Engineer: The target is dUTP diphosphatase from Planococcus: MELSALFEKQQQLEAEIERNHPVRPGENRLKKQLLALIVELAEAANDWRGFKYWSVDQEAKETLLEEYCDVLHLFLAIGLRIGKTELPEGFVMLASEDVEDCLLDIFEEVPQIEWSSYCWNFSFYRFLELGDLLGFNWEQISDAYMAKHEINWQRQEAGY

The starting design is an 85-residue minibinder: MKTAEELKKELEKQPEKQIESGIRKWRKKLEYIEKGEEAGNEENFKKAIRNAKVFLRDYAKDFVEDLKKKLEEIEEAEKEEKEKQ

Computed backbone of the complex, before any changes:
Amino acid sequence: MELSALFEKQQQLEAEIERNHPVRPGENRLKKQLLALIVELAEAANDWRGFKYWSVDQEAKETLLEEYCDVLHLFLAIGLRIGKTELPEGFVMLASEDVEDCLLDIFEEVPQIEWSSYCWNFSFYRFLELGDLLGFNWEQISDAYMAKHEINWQRQEAGY
Amino acid sequence: MKTAEELKKELEKQPEKQIESGIRKWRKKLEYIEKGEEAGNEENFKKAIRNAKVFLRDYAKDFVEDLKKKLEEIEEAEKEEKEKQ
């Protein structure tokens, strides 16, 4: 898994966003990014559909990979803001059996990133394990990330 | 921008919050070790031990750095407040 290329692309986008939308005096942009991540994670859970015990339709939507990558963009953006630009040495993913536990762990930990930078590590590891549980390999994730990055970049050049 | 006094109040509670959060994550690491042992899965047991060691190293580093950053913020806020005189 090669995250360095994705961090480099995200850094370019964050710099362009900062030029177009400078952080204002008194603005807590980290908090806004954390909230955005929570919203996008909820959208990904809605696309996954597996927690919807009341529905006869619990199959994941075709847009799930795109929603997963929207969350990935925000994890990388937050990482850059707090000085996290790589996975630490020695971490290995464990086989996980439960999508709900991954999601709930991330939901619990992400708000704590505002005061504990290690919560980014913990939640990002759970997020990577989530991707594995959802059946996505790194090539799929990387390709989807790069496609969305291009869209986000074009939006910034157009004055979005 | 928060005042130096507001930042000092946050600092008073921050180490306790970080420790409580770290204990919860440590319990998760122990849970993975137990699952690997109970299943007789030597590979997952070794991976869980390795991840617990990585947690201890990285959590301790981040704990210290987060507190250092808060102290630097307080220093800067105090300097700016004095310069407004």

Where do they meet?

Analyst: The binder's first helix lies along the target's Asp105, Glu108, Glu109, Trp115 and Phe122. Its second covers the target's Tyr118 and the loop from Pro88 to Leu94. All structures and effects on binding here are computed, not measured. Each variant is compared with the parent sequence, the best design so far.

Engineer: What does Y59I do? The binder's Tyr59 rests against the target's Tyr118.

Analyst: Computed binding goes down sharply. Isoleucine still reaches that ring, but contacts with the target's Gly90, Phe91 and Gln112 are lost elsewhere. A shorter, branched side chain may seat the helices differently.

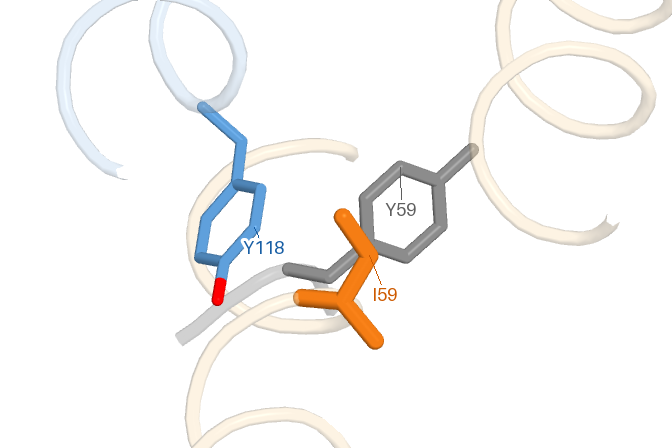
Y59I beside Tyr118, with the old side chain gray, the new one orange and target residues blue. Each close-up shows one of several predicted models, with close polar atoms joined by dashes; the discussion ignores those that don't recur across predictions.

Engineer: And D62E? The aspartate forms a salt bridge with the target's Lys84 and touches Tyr118.

Analyst: It ranks lower. Glutamate keeps those contacts and adds a hydrogen bond to the target's Ser117, so the contacts don't explain the drop.

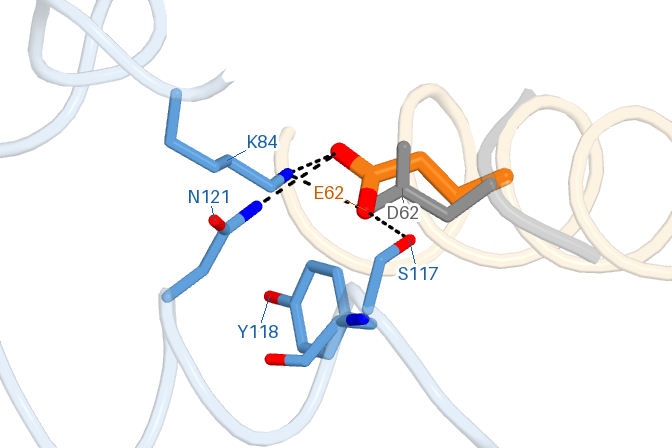
D62E with the target's Lys84, Ser117, Tyr118 and Asn121.

Engineer: What about K47R with Y59F? The lysine lies on the target's Val92 and Leu94, the tyrosine on Tyr118.

Analyst: The predicted effect is positive, and this becomes the parent sequence. Arginine leaves the target's Leu94 but hydrogen-bonds to the Met93 backbone, while phenylalanine keeps a ring against Tyr118. Either mutation could be responsible.

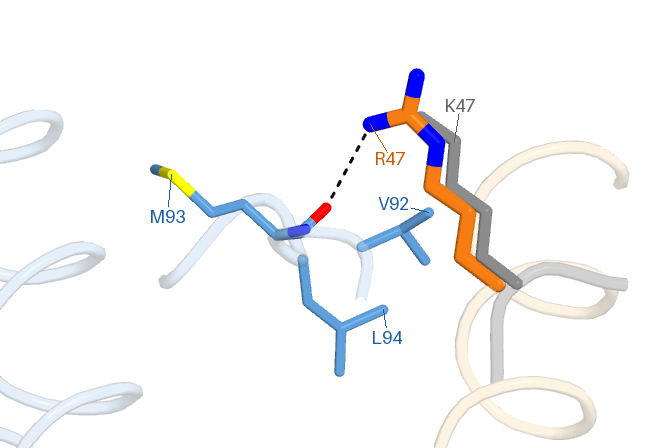
K47R near the target's Val92, Met93 and Leu94.

Engineer: How does K25L fare? This lysine pairs with the target's Glu109 and touches Tyr118, Cys119 and Phe122.

Analyst: Computed binding goes up, so the mutation is kept. Leucine gives up the salt bridge but fits against the target's Glu109, Tyr118 and Phe122, and the helix's contacts with Trp115 rearrange. The aromatic surroundings probably suit a hydrocarbon better than a partly buried charge.

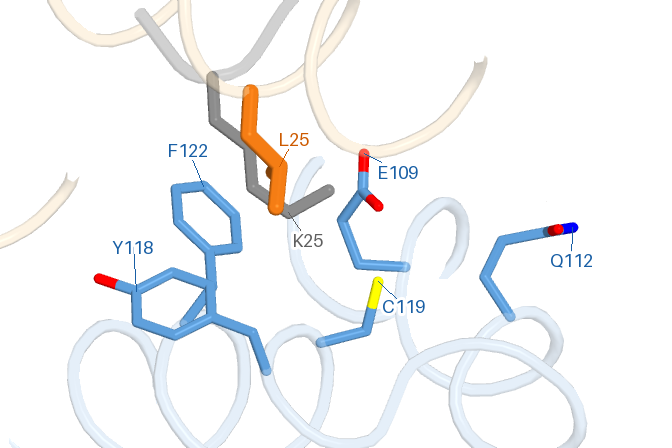
K25L among the target's Glu109, Tyr118, Cys119 and Phe122.

Engineer: And R24L with K69E? The binder's Arg24 touches the target's Glu108 and forms a salt bridge with Glu109; its Lys69 hydrogen-bonds to the target's Ile82 backbone.

Analyst: The variant ranks lower. Neither replacement holds a steady contact. Leucine cannot pair with an acid, nor glutamate donate a hydrogen bond, so both may contribute.

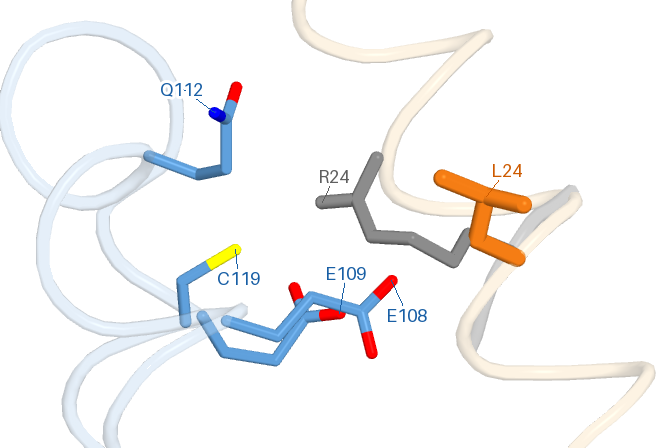
R24L near the target's Glu108, Glu109 and Gln112.

Engineer: What of Q14M, K29F, Y32K and R50Q? On the target, the glutamine touches Trp115 and the lysine grazes Phe91 and Phe122. The tyrosine meets Leu94 and Phe122 and hydrogen-bonds to Asp105 and Arg126, while the arginine contacts Val92 and the Gly90 backbone.

Analyst: The predicted effect is positive, and all four enter the parent sequence. The binder's Phe29 nestles against both target phenylalanines, and its Lys32 pairs with the target's Glu97, though close to the like-charged Arg126. Methionine and glutamine keep their predecessors' contacts. The aromatic cluster is a plausible cause, but no mutation is isolated.

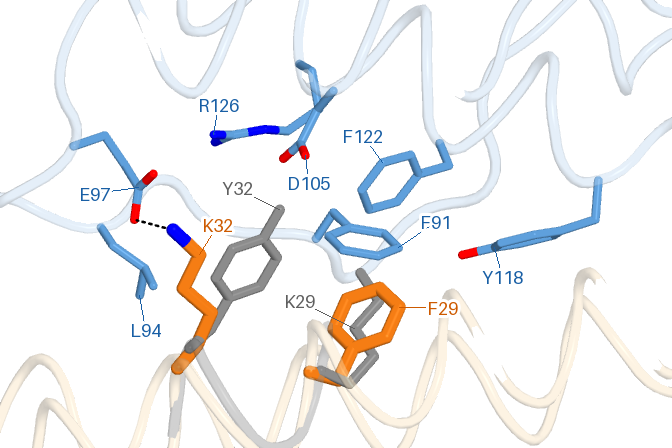
Y32K and K29F with the target's Phe91, Glu97, Phe122 and Arg126.

Engineer: What happens with R24Y and K32W? The arginine pairs with the target's Glu109; the lysine touches Leu94 and pairs with Glu97.

Analyst: Computed binding goes down. Tyrosine lies on the target's Glu108 and Glu109, and tryptophan on Leu94, Phe122 and Arg126. The salt bridges vanish, as do those from the binder's Lys28 to Glu108 and Glu109. Added packing apparently fails to replace charge pairing.

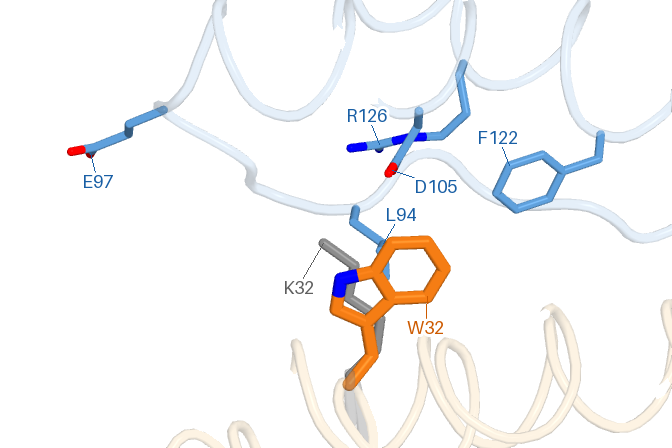
K32W beside the target's Leu94, Glu97, Phe122 and Arg126.

Engineer: And E10D, where the glutamate touches the target's Trp115?

Analyst: The ranking is essentially unchanged, and the parent sequence stays. Aspartate also touches the ring, suggesting that the extra length matters little.

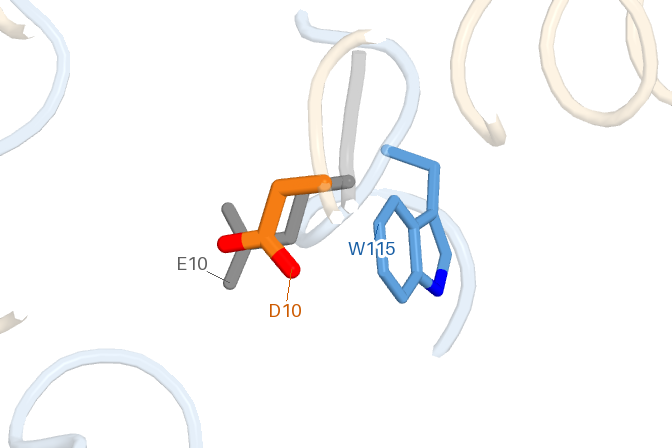
E10D next to the target's Trp115.

Engineer: How about R47H with D66S? The arginine lies on the target's Val92 and Leu94 and bonds to the Met93 backbone. The aspartate hydrogen-bonds to the side chain and backbone of Ser117.

Analyst: The predicted effect is strongly negative. Neither new residue keeps a steady contact. Both are shorter and may fall out of reach, loosening both ends of the second helix.

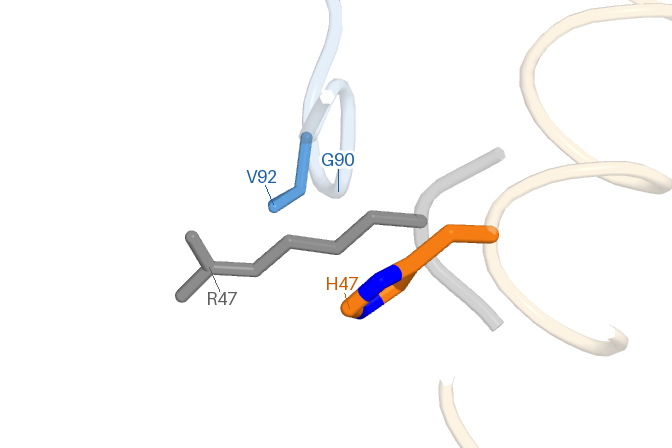
R47H near the target's Gly90 and Val92, with the old binder laid onto the new pose.

Engineer: Consider K2N, F29Y, N51Y and K69Y. On the target, the first lysine skims Asn28 and the phenylalanine meets Phe91 and Phe122. The asparagine touches Phe91 and bonds to the Val92 backbone, and the other lysine bonds to the Ile82 backbone.

Analyst: This ranks far lower, with no reliable predicted placement on the target. Tyrosine at 51 might crowd the loop, but the blame cannot be divided.

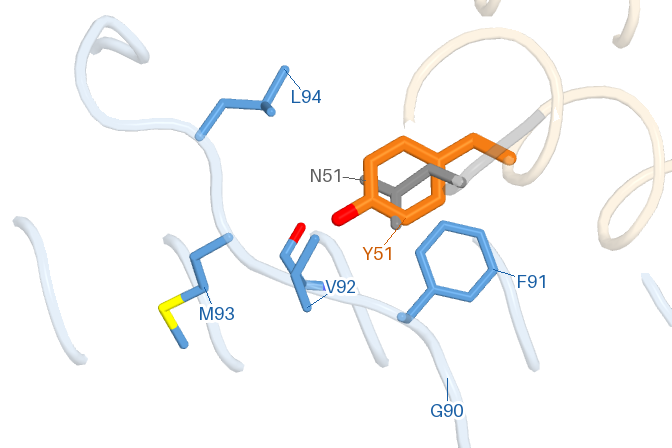
N51Y by the target's Phe91 and Val92, with the variant laid onto the parent's pose.

Engineer: What about K32E and R47K? The lysine pairs with the target's Glu97 near Arg126, and the arginine holds the Val92 to Leu94 stretch.

Analyst: Computed binding holds about level, so neither is adopted. Lysine at 47 reproduces arginine's contacts. Glutamate at 32 touches the target's Leu94, shedding both the salt bridge and the nearby like charge, changes that may cancel.

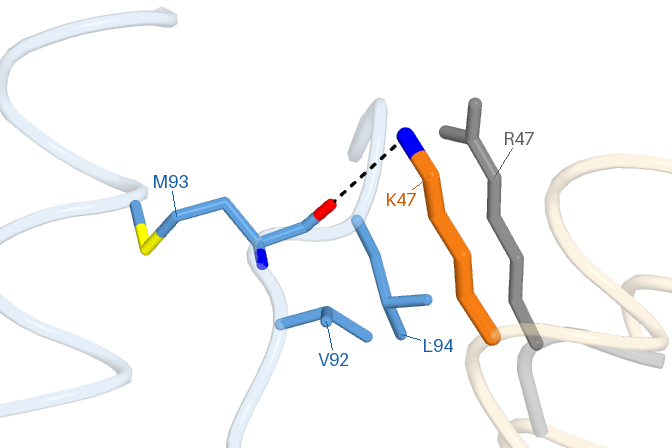
R47K along the target's Val92, Met93 and Leu94.

Engineer: And S21D with L25E? The serine only brushes the target's Gln112, Ser116 and Cys119; the leucine sits against Glu109, Tyr118 and Phe122.

Analyst: Computed binding goes down steeply. Aspartate now meets the target's Phe122 and glutamate reaches Met93 and Leu94, indicating a shifted binder. The added acids are probably repelled by the target's acidic patch and ill suited to its rings.

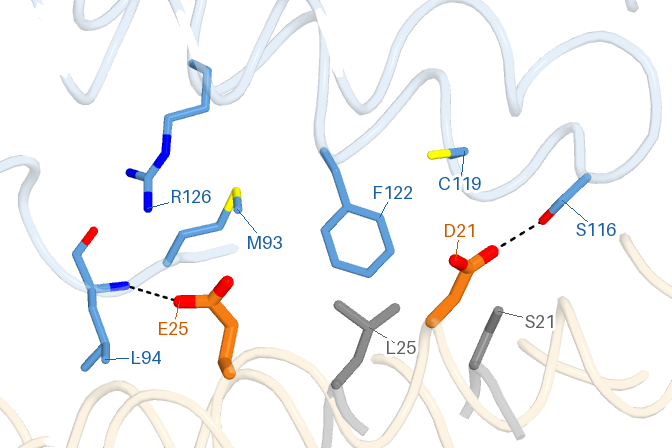
L25E and S21D with the target's Met93, Leu94 and Phe122, with the old binder laid onto the new pose.

Engineer: What do K13G, F29I, F59Y and D66E do? The original residues contact, respectively, the target's Trp115, its Phe91 and Phe122, its Tyr118, and its Ser117.

Analyst: Their predicted effect is heavily negative, and the binder's position becomes uncertain. Glycine may weaken the helix and isoleucine removes a ring from the cluster, but neither is tested alone.

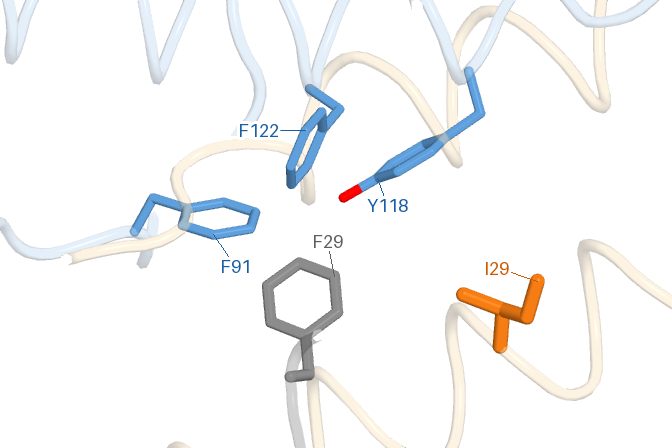
F29I near the target's Phe91, Tyr118 and Phe122, with the variant laid onto the parent's pose.

Engineer: And V54P? The valine rests on the target's Gly90 and Phe91.

Analyst: It ranks much lower, without a dependable docked structure. Proline lacks the backbone NH that a helix needs, so it likely distorts the segment facing the loop.

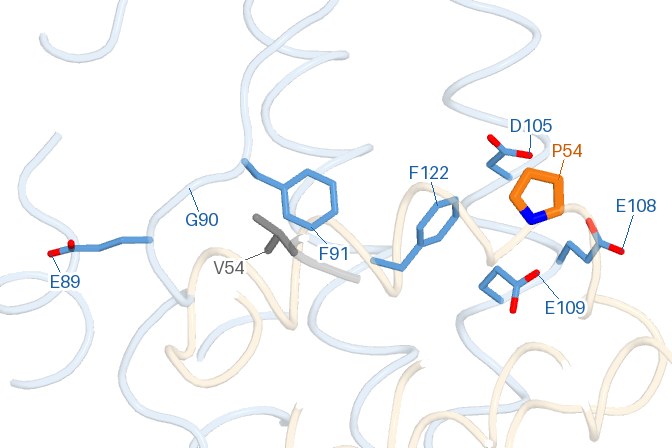
V54P by the target's Gly90 and Phe91, with the variant laid onto the parent's pose.

Engineer: How do Q18L, K28T, K32H and F59K fare? The glutamine touches the target's Ser116 and the phenylalanine its Tyr118. The binder's Lys28 pairs with the target's Asp105, Glu108 and Glu109, and its Lys32 with Glu97.

Analyst: Computed binding goes far down, and no trustworthy arrangement emerges. Losing salt bridges and an aromatic contact together could explain it.

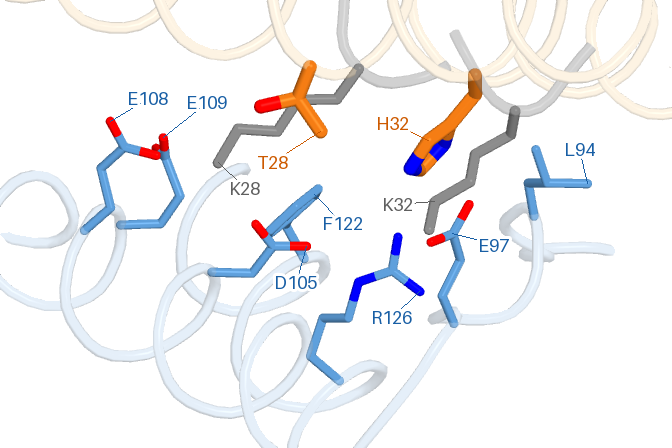
K28T and K32H with the target's Glu97, Asp105, Glu108 and Glu109.

Engineer: What of M1Q, K13Y, K32Y and F59P? The methionine's backbone bonds to that of the target's Arg24. The other residues contact the target's Trp115, Glu97 and Tyr118, respectively.

Analyst: The predicted effect is severely negative, and the complex cannot be modelled with confidence. Proline within the second helix is a likely suspect, though the others may contribute.

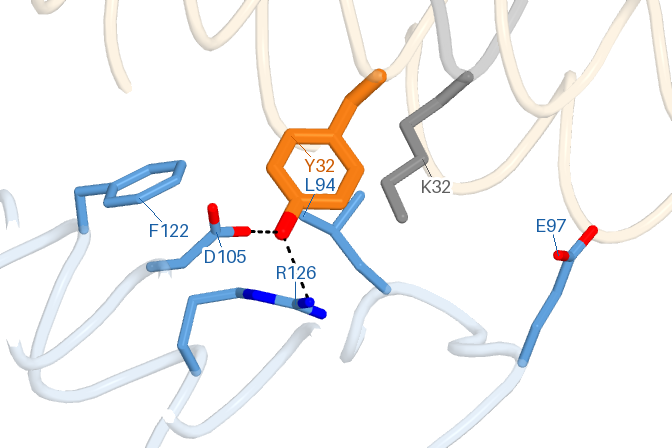
K32Y near the target's Leu94, Glu97 and Arg126.

Engineer: Which design is best overall?

Analyst: The one carrying Q14M, K25L, K29F, Y32K, K47R, R50Q and Y59F. It ranks far higher than the start, with a confident predicted interface: MKTAEELKKELEKMPEKQIESGIRLWRKFLEKIEKGEEAGNEENFKRAIQNAKVFLRDFAKDFVEDLKKKLEEIEEAEKEEKEKQ

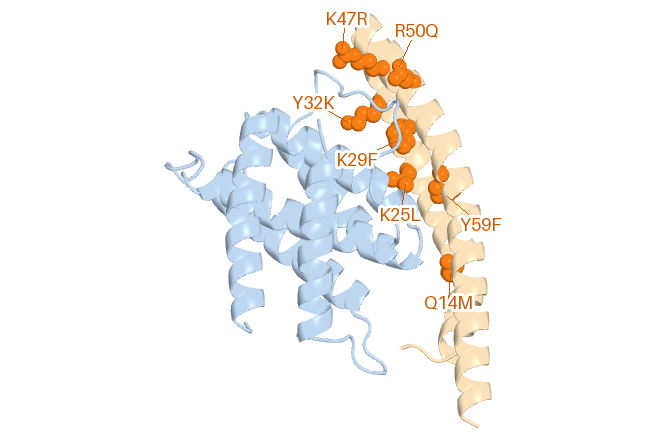
The final complex, with the target pale blue, the binder pale orange and the changed side chains as orange spheres.

Engineer: What does this target want from a binder?

Analyst: The predictions favor a hydrophobic center against the target's Phe91, Tyr118 and Phe122: leucine at binder position 25 and, less certainly, phenylalanines at 29 and 59. They also favor positive side chains at 24 and 28, facing the target's Asp105, Glu108 and Glu109.

Along the target's loop, the preferred designs have arginine or lysine at 47 and asparagine at 51 bonding to backbone, with valine at 54. Aspartates at 62 and 66 meet the target's Lys84 and Ser117. Binder positions 10 and 32 appear more tolerant.

The predictions argue against isoleucine at 59, glutamate at 62 and proline in the second helix. Combined mutations also caution against acids at 21 and 25, and against shortening the side chains at 47 and 66.